The target is UTP--glucose-1-phosphate uridylyltransferase from Enterobacterales.

Target sequence: MSFESDLSRDNLAEMMARFDETGSSQIMVEPVADVTAYGVVDCKGLSLQPGESVPMVGVVEKPKADVAPSNLAVVGRYVLSADIWPLLAKTPPGAGDEIQLTDAIDMLIEKETVEAYHMKGKSHDCGNKLGYMQAFVEYGVRHKTLGADFKDWLEKAIAK

Starting binder: RVRLELNDDDTVTITVYDRNGNLLARFAVNVAPFSDEDEVVIEIFVAGPDGEFHILIRLRRDPDGQLVIDRVAIDTRDHDIVNLRVRLKR

Folding the sequences together gives this model.
């Protein structure tokens, strides 16, 4: 007989346990360097550690880099309350338009607490640290207000 | 019945009907790959007083680099969802 208590638990099981405890939907997130391809959560600047959940105040689908609310991207795991169903049944007027799940979650936040859950374990940010560092540098030097200062600091740092 | 469509903008449209053909939900989920990953997993679990809805969608890159739906698993306790249909659309 196998048992779960002695093995690594997956993130979904922890999200389900958190949902059972709080009644709050759990949206898995991880930090990414390029936010423009993802749904990005707004947690009012709260930091998250792996395995933690905090309330979200919003989510922005595929934001431009200069208006993204965080670097925390939604990673395809969702534990949702049943209150999501009416929101997913709302089709905008007109032919064929469907709601994005992240937009429905954004509407759900107006009704109840939704939490962002930081993924644990072997995220790509732990397994490809060099790529993450390179992407952060590229984003930093292109930053509208800080990029020039960051580039100057970087050039001095690597010249040593 | 659940209908899945993979769209050109790296989203999957999920449409859920009851056994009478009434629309229960229609929504899109972003499935863009993270970094250099060859696999994307979307897993949605909706808990409720009448039971649970659970869908898992796995996407992989084929040898040409195209994202394709590789696996679908659906488990539902909602007796009004009686049929699974998967349709791929490019």
């Amino acid at each position: 007989m196998s048992f779960e208590s002695d093995l690594s638990r997956d993130n979904l099981a922890e999200m389900m346990a958190r949902f059972d405890e709080t009644g709050s939907s759990q949206i898995m997130v991880e930090p990414v360097a390029d936010v423009t391809a993802y749904g990005v959560v707004d947690c009012k600047g709260l930091s998250l550690q792996p395995g933690e959940s905090v309330p979200m105040v919003g989510v922005v689908e595929k934001p431009k880099a200069d208006v993204a609310p965080s670097n925390l991207a939604v990673v395809g795991r969702y534990v949702l309350s049943a209150d999501i169903w009416p929101l997913l049944a709302k089709t905008p007027p007109g032919a064929g338009d469907e709601i994005q799940l992240t937009d429905a979650i954004d509407m759900l936040i107006e009704k109840e607490t939704v939490e962002a859950y930081h993924m644990k374990g072997k995220s790509h940010d732990c397994g490809n640290k060099l790529g993450y560092m390179q992407a952060f540098v590229e984003y930093g030097v292109r930053h509208k207000t800080l990029g020039a200062d960051f580039k100057d600091w970087l050039e001095k740092a690597i010249a040593k | 019945r659940v209908r899945l469509e993979l769209n050109d903008d790296d989203t999957v449209t999920i449409t859920v009907y009851d056994r009478n053909g009434n629309l229960l939900a229609r929504f899109a989920v972003n499935v863009a790959p993270f970094s250099d990953e060859d696999e994307v997993v979307i897993e949605i679990f909706v808990a409720g007083p009448d039971g649970e809805f659970h869908i898992l969608i796995r996407l992989r890159r084929d040898p040409d680099g195209q994202l394709v739906i590789d696996r679908v698993a659906i488990d539902t306790r909602d007796h009004d969802i009686v049929n699974l249909r998967v349709r791929l659309k490019r």

All structures here are computed, and every effect on binding is a prediction rather than a measurement.

## Round 1

Q: Sort the binder changes A28R and A47L into one predicted bin: stronger binder, weaker binder, or no change.

A: Stronger binder. On strand 3, R28 keeps alanine's backbone hydrogen bonds to target I99 and L101 and adds one to target E98's backbone. On strand 4, L47 reaches beyond target F19 to M16 and V79, plausibly filling greasy space. The binder also repositions, and neither change is isolated. Both enter the running best.

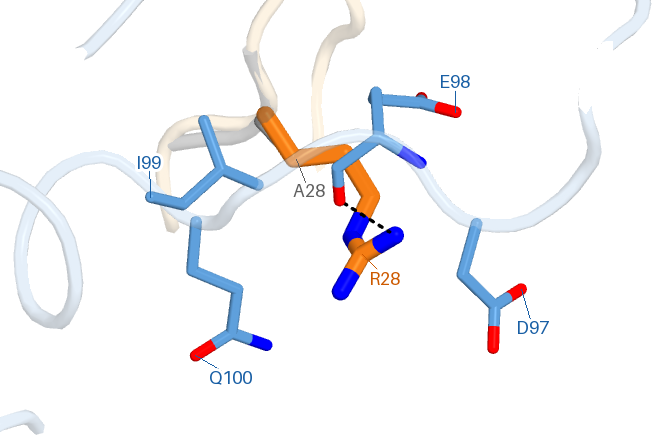
A28R near target D97, E98, I99 and Q100, with the old side chain gray, the new orange and the target blue. Only one of the repeated predictions is pictured each time, with dashes for its possible hydrogen bonds; some don't hold up in repeat predictions, and the text doesn't count them.

## Round 2

Q: Would E37G with V46I be a predicted gain or loss for binding?

A: Neither one. Loop position 37 stays clear of the target. On strand 4, the larger I46 keeps valine's hydrophobic contacts with target L80, I84 and W85 but loses A82. The running best stands.

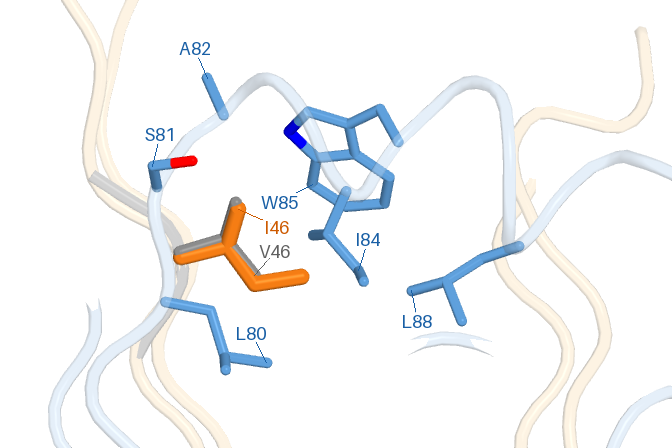
V46I among target L80, A82, I84 and W85.

## Round 3

Q: Do T13I, F34V and V46I leave predicted binding intact?

A: Yes, and they improve it. On strand 2, I13 still touches target E98 but lacks threonine's hydrogen bond. Loop residue V34 gives up phenylalanine's contacts with target E30, V32, Y38 and V75, while binder A32 meets Y38. I46 behaves as before. These mostly lost contacts do not explain the gain. All three changes carry forward.

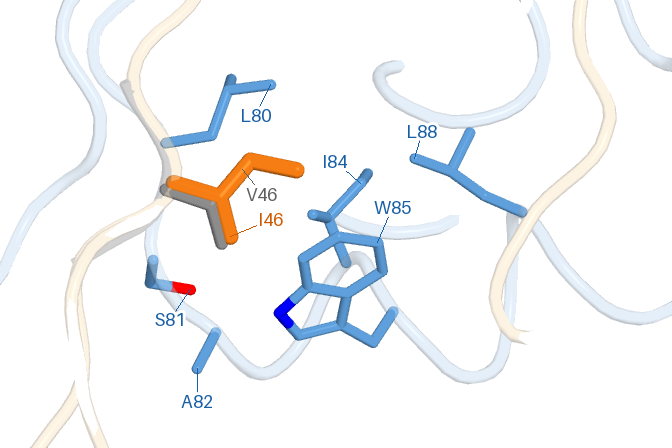
V46I beside target L80, A82, I84 and W85.

## Round 4

Q: After D70E and H79Y, is the binder predicted to attach better?

A: No, about as before. Position 70, on strand 6, misses the target either way. Loop residue Y79 rests against target W85, which histidine did not, without evident benefit. Neither is kept.

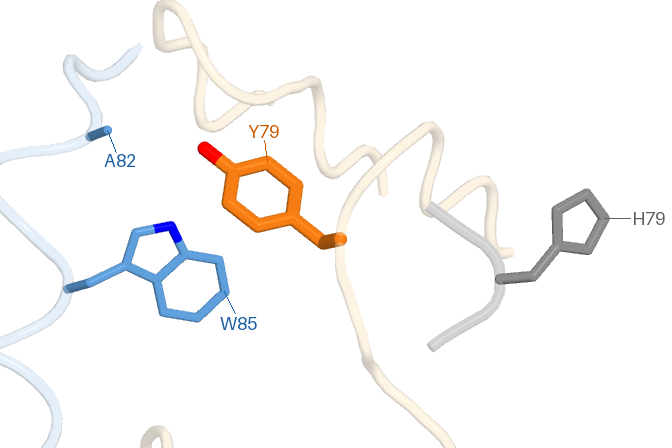
H79Y near target A82 and W85.

## Round 5

Q: What's the predicted effect of E39R and D75R on binding?

A: Neutral. These charge reversals on strands 4 and 6 make no lasting target contact before or after, although the binder sits differently. The running best stays.

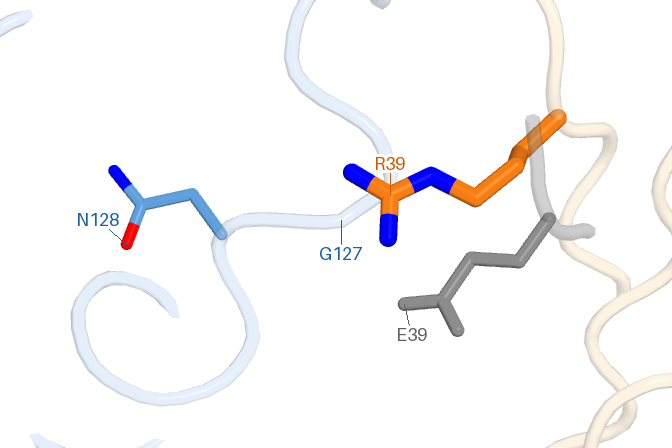
E39R near target G127 and N128.

## Round 6

Q: Might the R28A, V82R and L84Y variant be expected to bind more poorly?

A: Yes, poorer binding is expected. A28 loses arginine's contact and hydrogen bond with target E98. Positions 82 and 84, on strand 7, remain off the interface. The cause is not isolated, and all three are dropped.

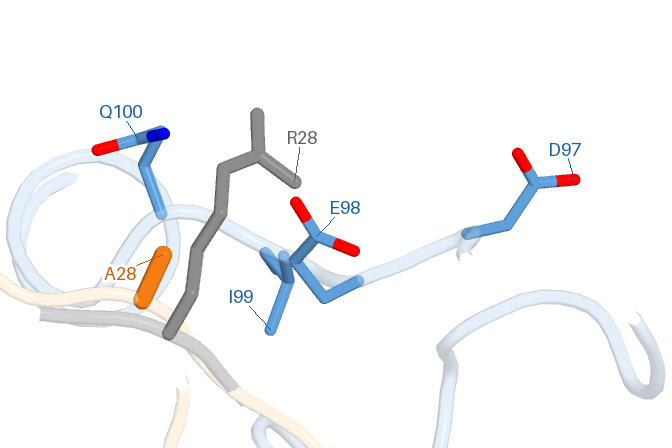
R28A beside target D97, E98, I99 and Q100.

## Round 7

Q: Which predicted bin fits L24I with L84Y: stronger binder, weaker binder, or no change?

A: Stronger binder. On strand 3, leucine 24 only grazes target W85 and A89, whereas isoleucine settles against W85 as binder V16 leaves it. The branched side chain may suit that aromatic surface, though Y84, still without target contact, could contribute. Both join the running best.

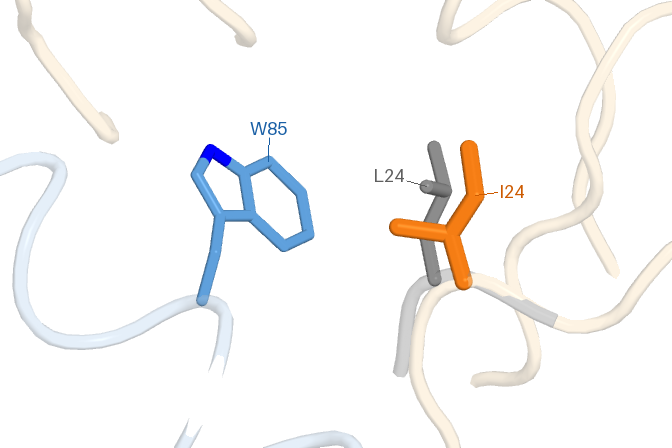
L24I beside target W85.

## Round 8

Q: Would D78G with H79Y be a predicted gain or loss?

A: A loss. Y79 gains contact and a hydrogen bond with target W85, while binder A32 leaves target Y38. Position 78 touches no target residue, but glycine may loosen its loop. Neither is kept.

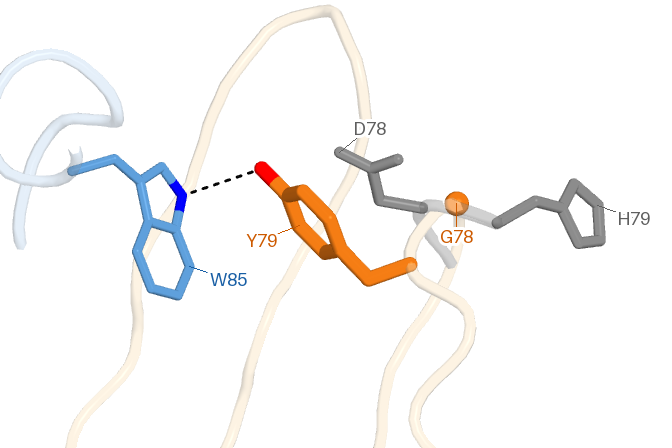
H79Y and D78G near target W85.

## Round 9

Q: Do V16I and A32P leave predicted binding intact?

A: Yes, essentially untouched. On strand 2, I16 reaches target W85, and loop residue P32 adds target V75 to alanine's Y38 contact. Binder R26 gains a salt bridge to target E98, while binder E43 loses target L12. The running best holds.

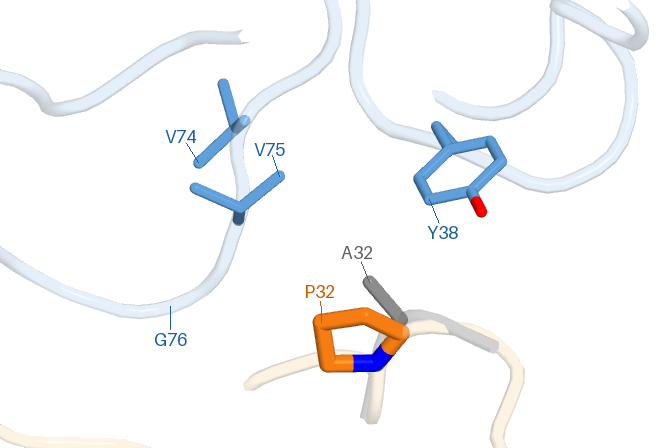
A32P near target Y38, V74, V75 and G76.

## Round 10

Q: After R28A and D62L, is the binder predicted to attach better?

A: No, about as before. A28 again loses target E98 but retains the backbone bonds to target I99 and L101. Position 62, on strand 5, stays off the interface. Arginine thus seems dispensable, casting suspicion on V82R in round 6. Neither change is kept.

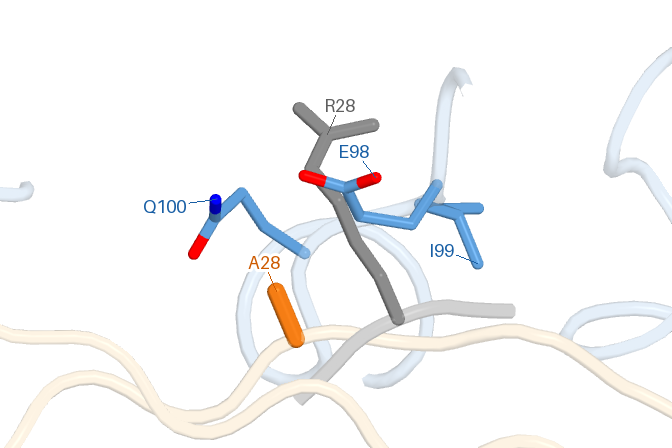
R28A beside target E98, I99 and Q100.

## Round 11

Q: What's the predicted effect of D78G, H79Y and V82E?

A: Negative. Y79 only brushes target W85, and positions 78 and 82 still make no target contact. Binder F45 loses target L12, while binder R26 gains target P93 and E98 interactions. The contacts offer no clear explanation, and the changes are dropped.

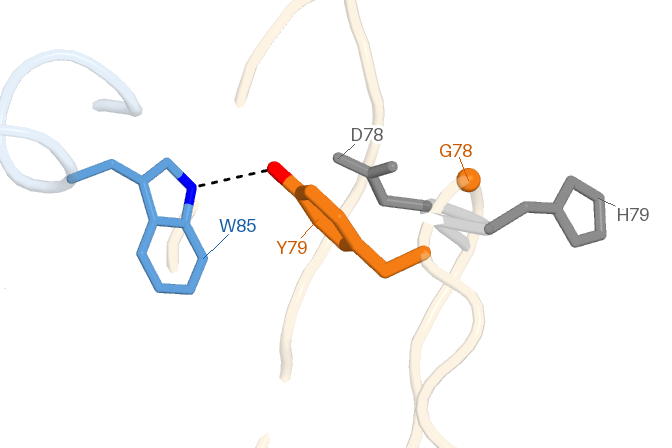
H79Y and D78G with target W85.

## Round 12

Q: Might the L23H and L47V variant be expected to bind more poorly?

A: Yes, much poorer binding is expected. Loop residue H23 newly touches target P93. V47 keeps target F19 and its backbone bonds but loses M16 and V79. Like the starting alanine, valine seems too short for this hydrophobic patch, though H23 may share the blame. Both are discarded.

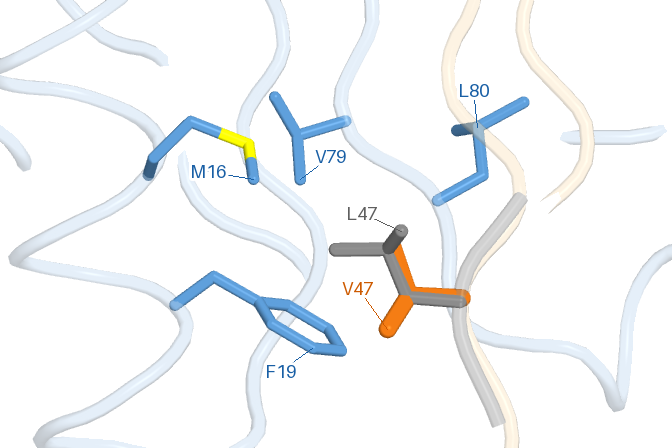
L47V among target M16, F19, V79 and L80.

## Round 13

Q: Sort L4I, D78G and H79Y by prediction: stronger binder, weaker binder, or no change.

A: Weaker binder. Position 4, on strand 1, and position 78 stay clear of the target, and Y79 just skims target W85. No lost contact accounts for the decline. The running best remains.

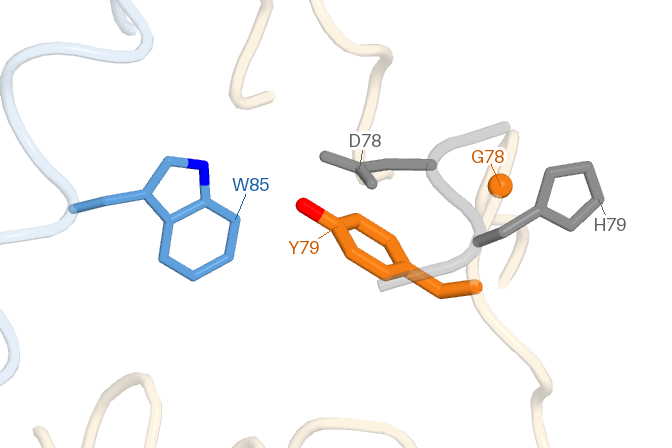
H79Y and D78G alongside target W85.

## Round 14

Q: Would A32P, T76S and D78G be a predicted gain or loss?

A: A loss. P32 again adds target V75, while position 76, on strand 6, and position 78 make no target contact. Every variant carrying D78G has declined, now even without H79Y, suggesting that aspartate supports the binder's own loop. None is kept.

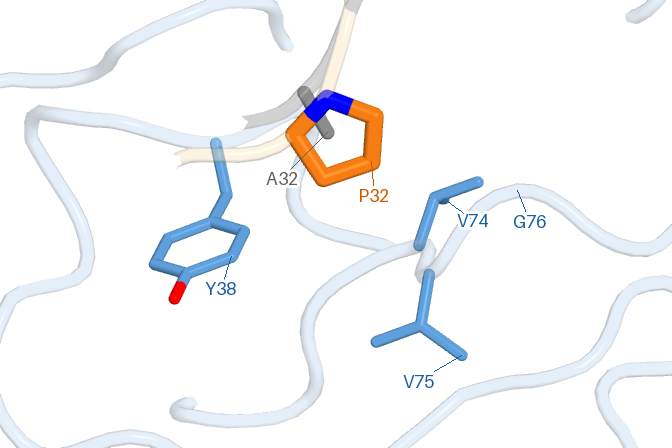
A32P beside target Y38, V74, V75 and G76.

## Round 15

Q: Do A32P and L59F leave predicted binding intact?

A: No, they impair it. The binder moves, P32 trades target Y38 for V75, and binder R28 loses its hydrogen bond to target E98. Position 59, on strand 5, never touches the target, but a bulky phenylalanine might disturb the fold. Both are dropped.

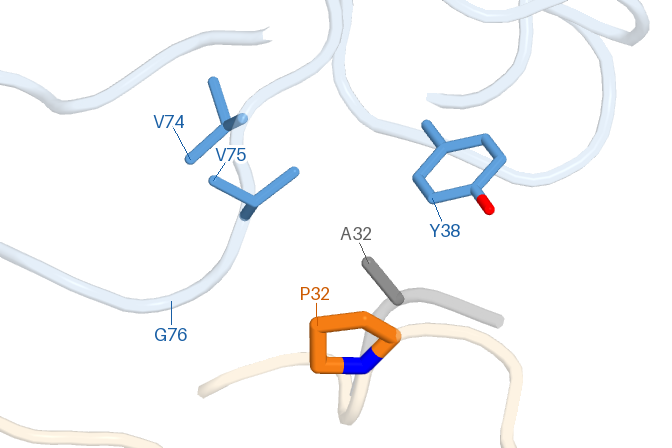
A32P with target Y38, V74, V75 and G76.

## Round 16

Q: After R28N and A32Y, is the binder predicted to attach better?

A: No, about as before. N28 still touches target E98 and Q100 but loses the hydrogen bond to E98. Y32 extends from target Y38 to G39, V74 and E61, hydrogen bonding with the last. The broader contact brings no net gain, and the running best stands.

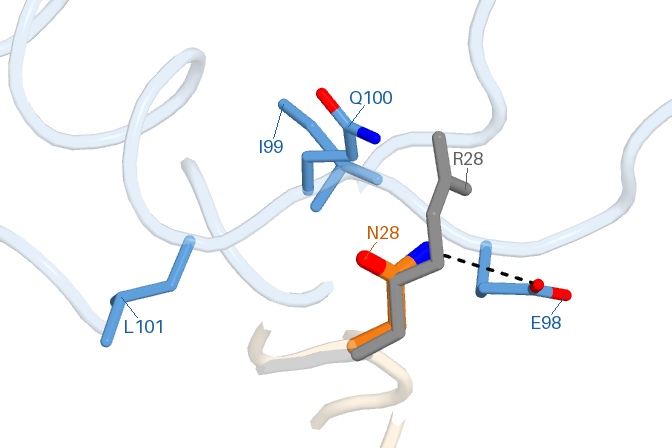
R28N beside target E98, I99, Q100 and L101.

## Round 17

Q: What's the predicted effect of A25M and N30T?

A: Negative. On strand 3, M25 meets target W85 and L88 as alanine does, and T30 keeps asparagine's hydrogen bond to target E61 while adding one to Q100. The binder is displaced, perhaps because methionine crowds a snug site. Neither is kept.

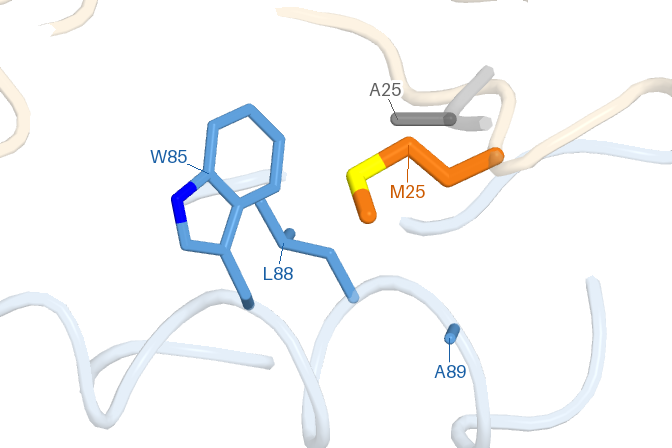
A25M near target W85, L88 and A89.

## What the predictions favor

The overall best comes from round 7. It carries T13I, L24I, A28R, F34V, V46I, A47L and L84Y, and is predicted to bind far better than the start.

Final binder: RVRLELNDDDTVIITVYDRNGNLIARFRVNVAPVSDEDEVVIEIFILGPDGEFHILIRLRRDPDGQLVIDRVAIDTRDHDIVNYRVRLKR

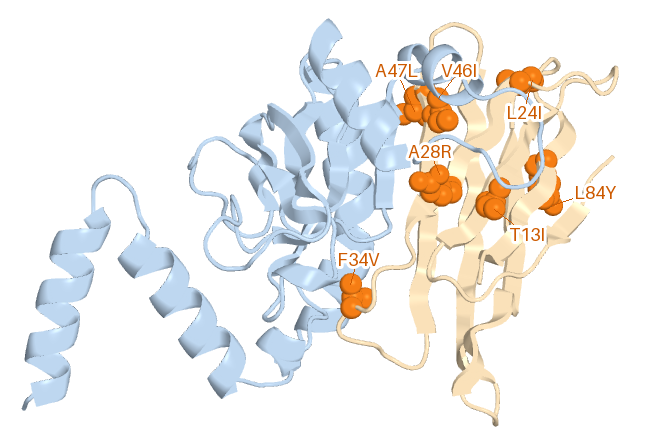
The final complex, with the target pale blue, the binder pale orange and changed side chains as orange spheres.

The predictions favor two binder strands anchored by backbone hydrogen bonds: strand 3 to target L88, I99 and L101, and strand 4 to target G76, Y78, L80 and A82. Hydrophobic side chains fill in around them. Binder F27, V29 and I44 cover target L88, I99, L101 and Y78, while binder F45 and L47 cover target M16 and V79, with L47 also reaching F19. Binder I24, a small A25, I46 and F53 surround target W85. At the polar edge, binder N30 bonds to target E61, and binder position 28 appears to tolerate arginine, asparagine or alanine.

Since changes came in groups, the cautions are inferences: avoid shortening binder L47, enlarging A25 or L59, putting glycine at 78, or placing a charge at 82. Extra contacts from binder loop positions 32 and 79 bring no predicted gain in the combinations tried.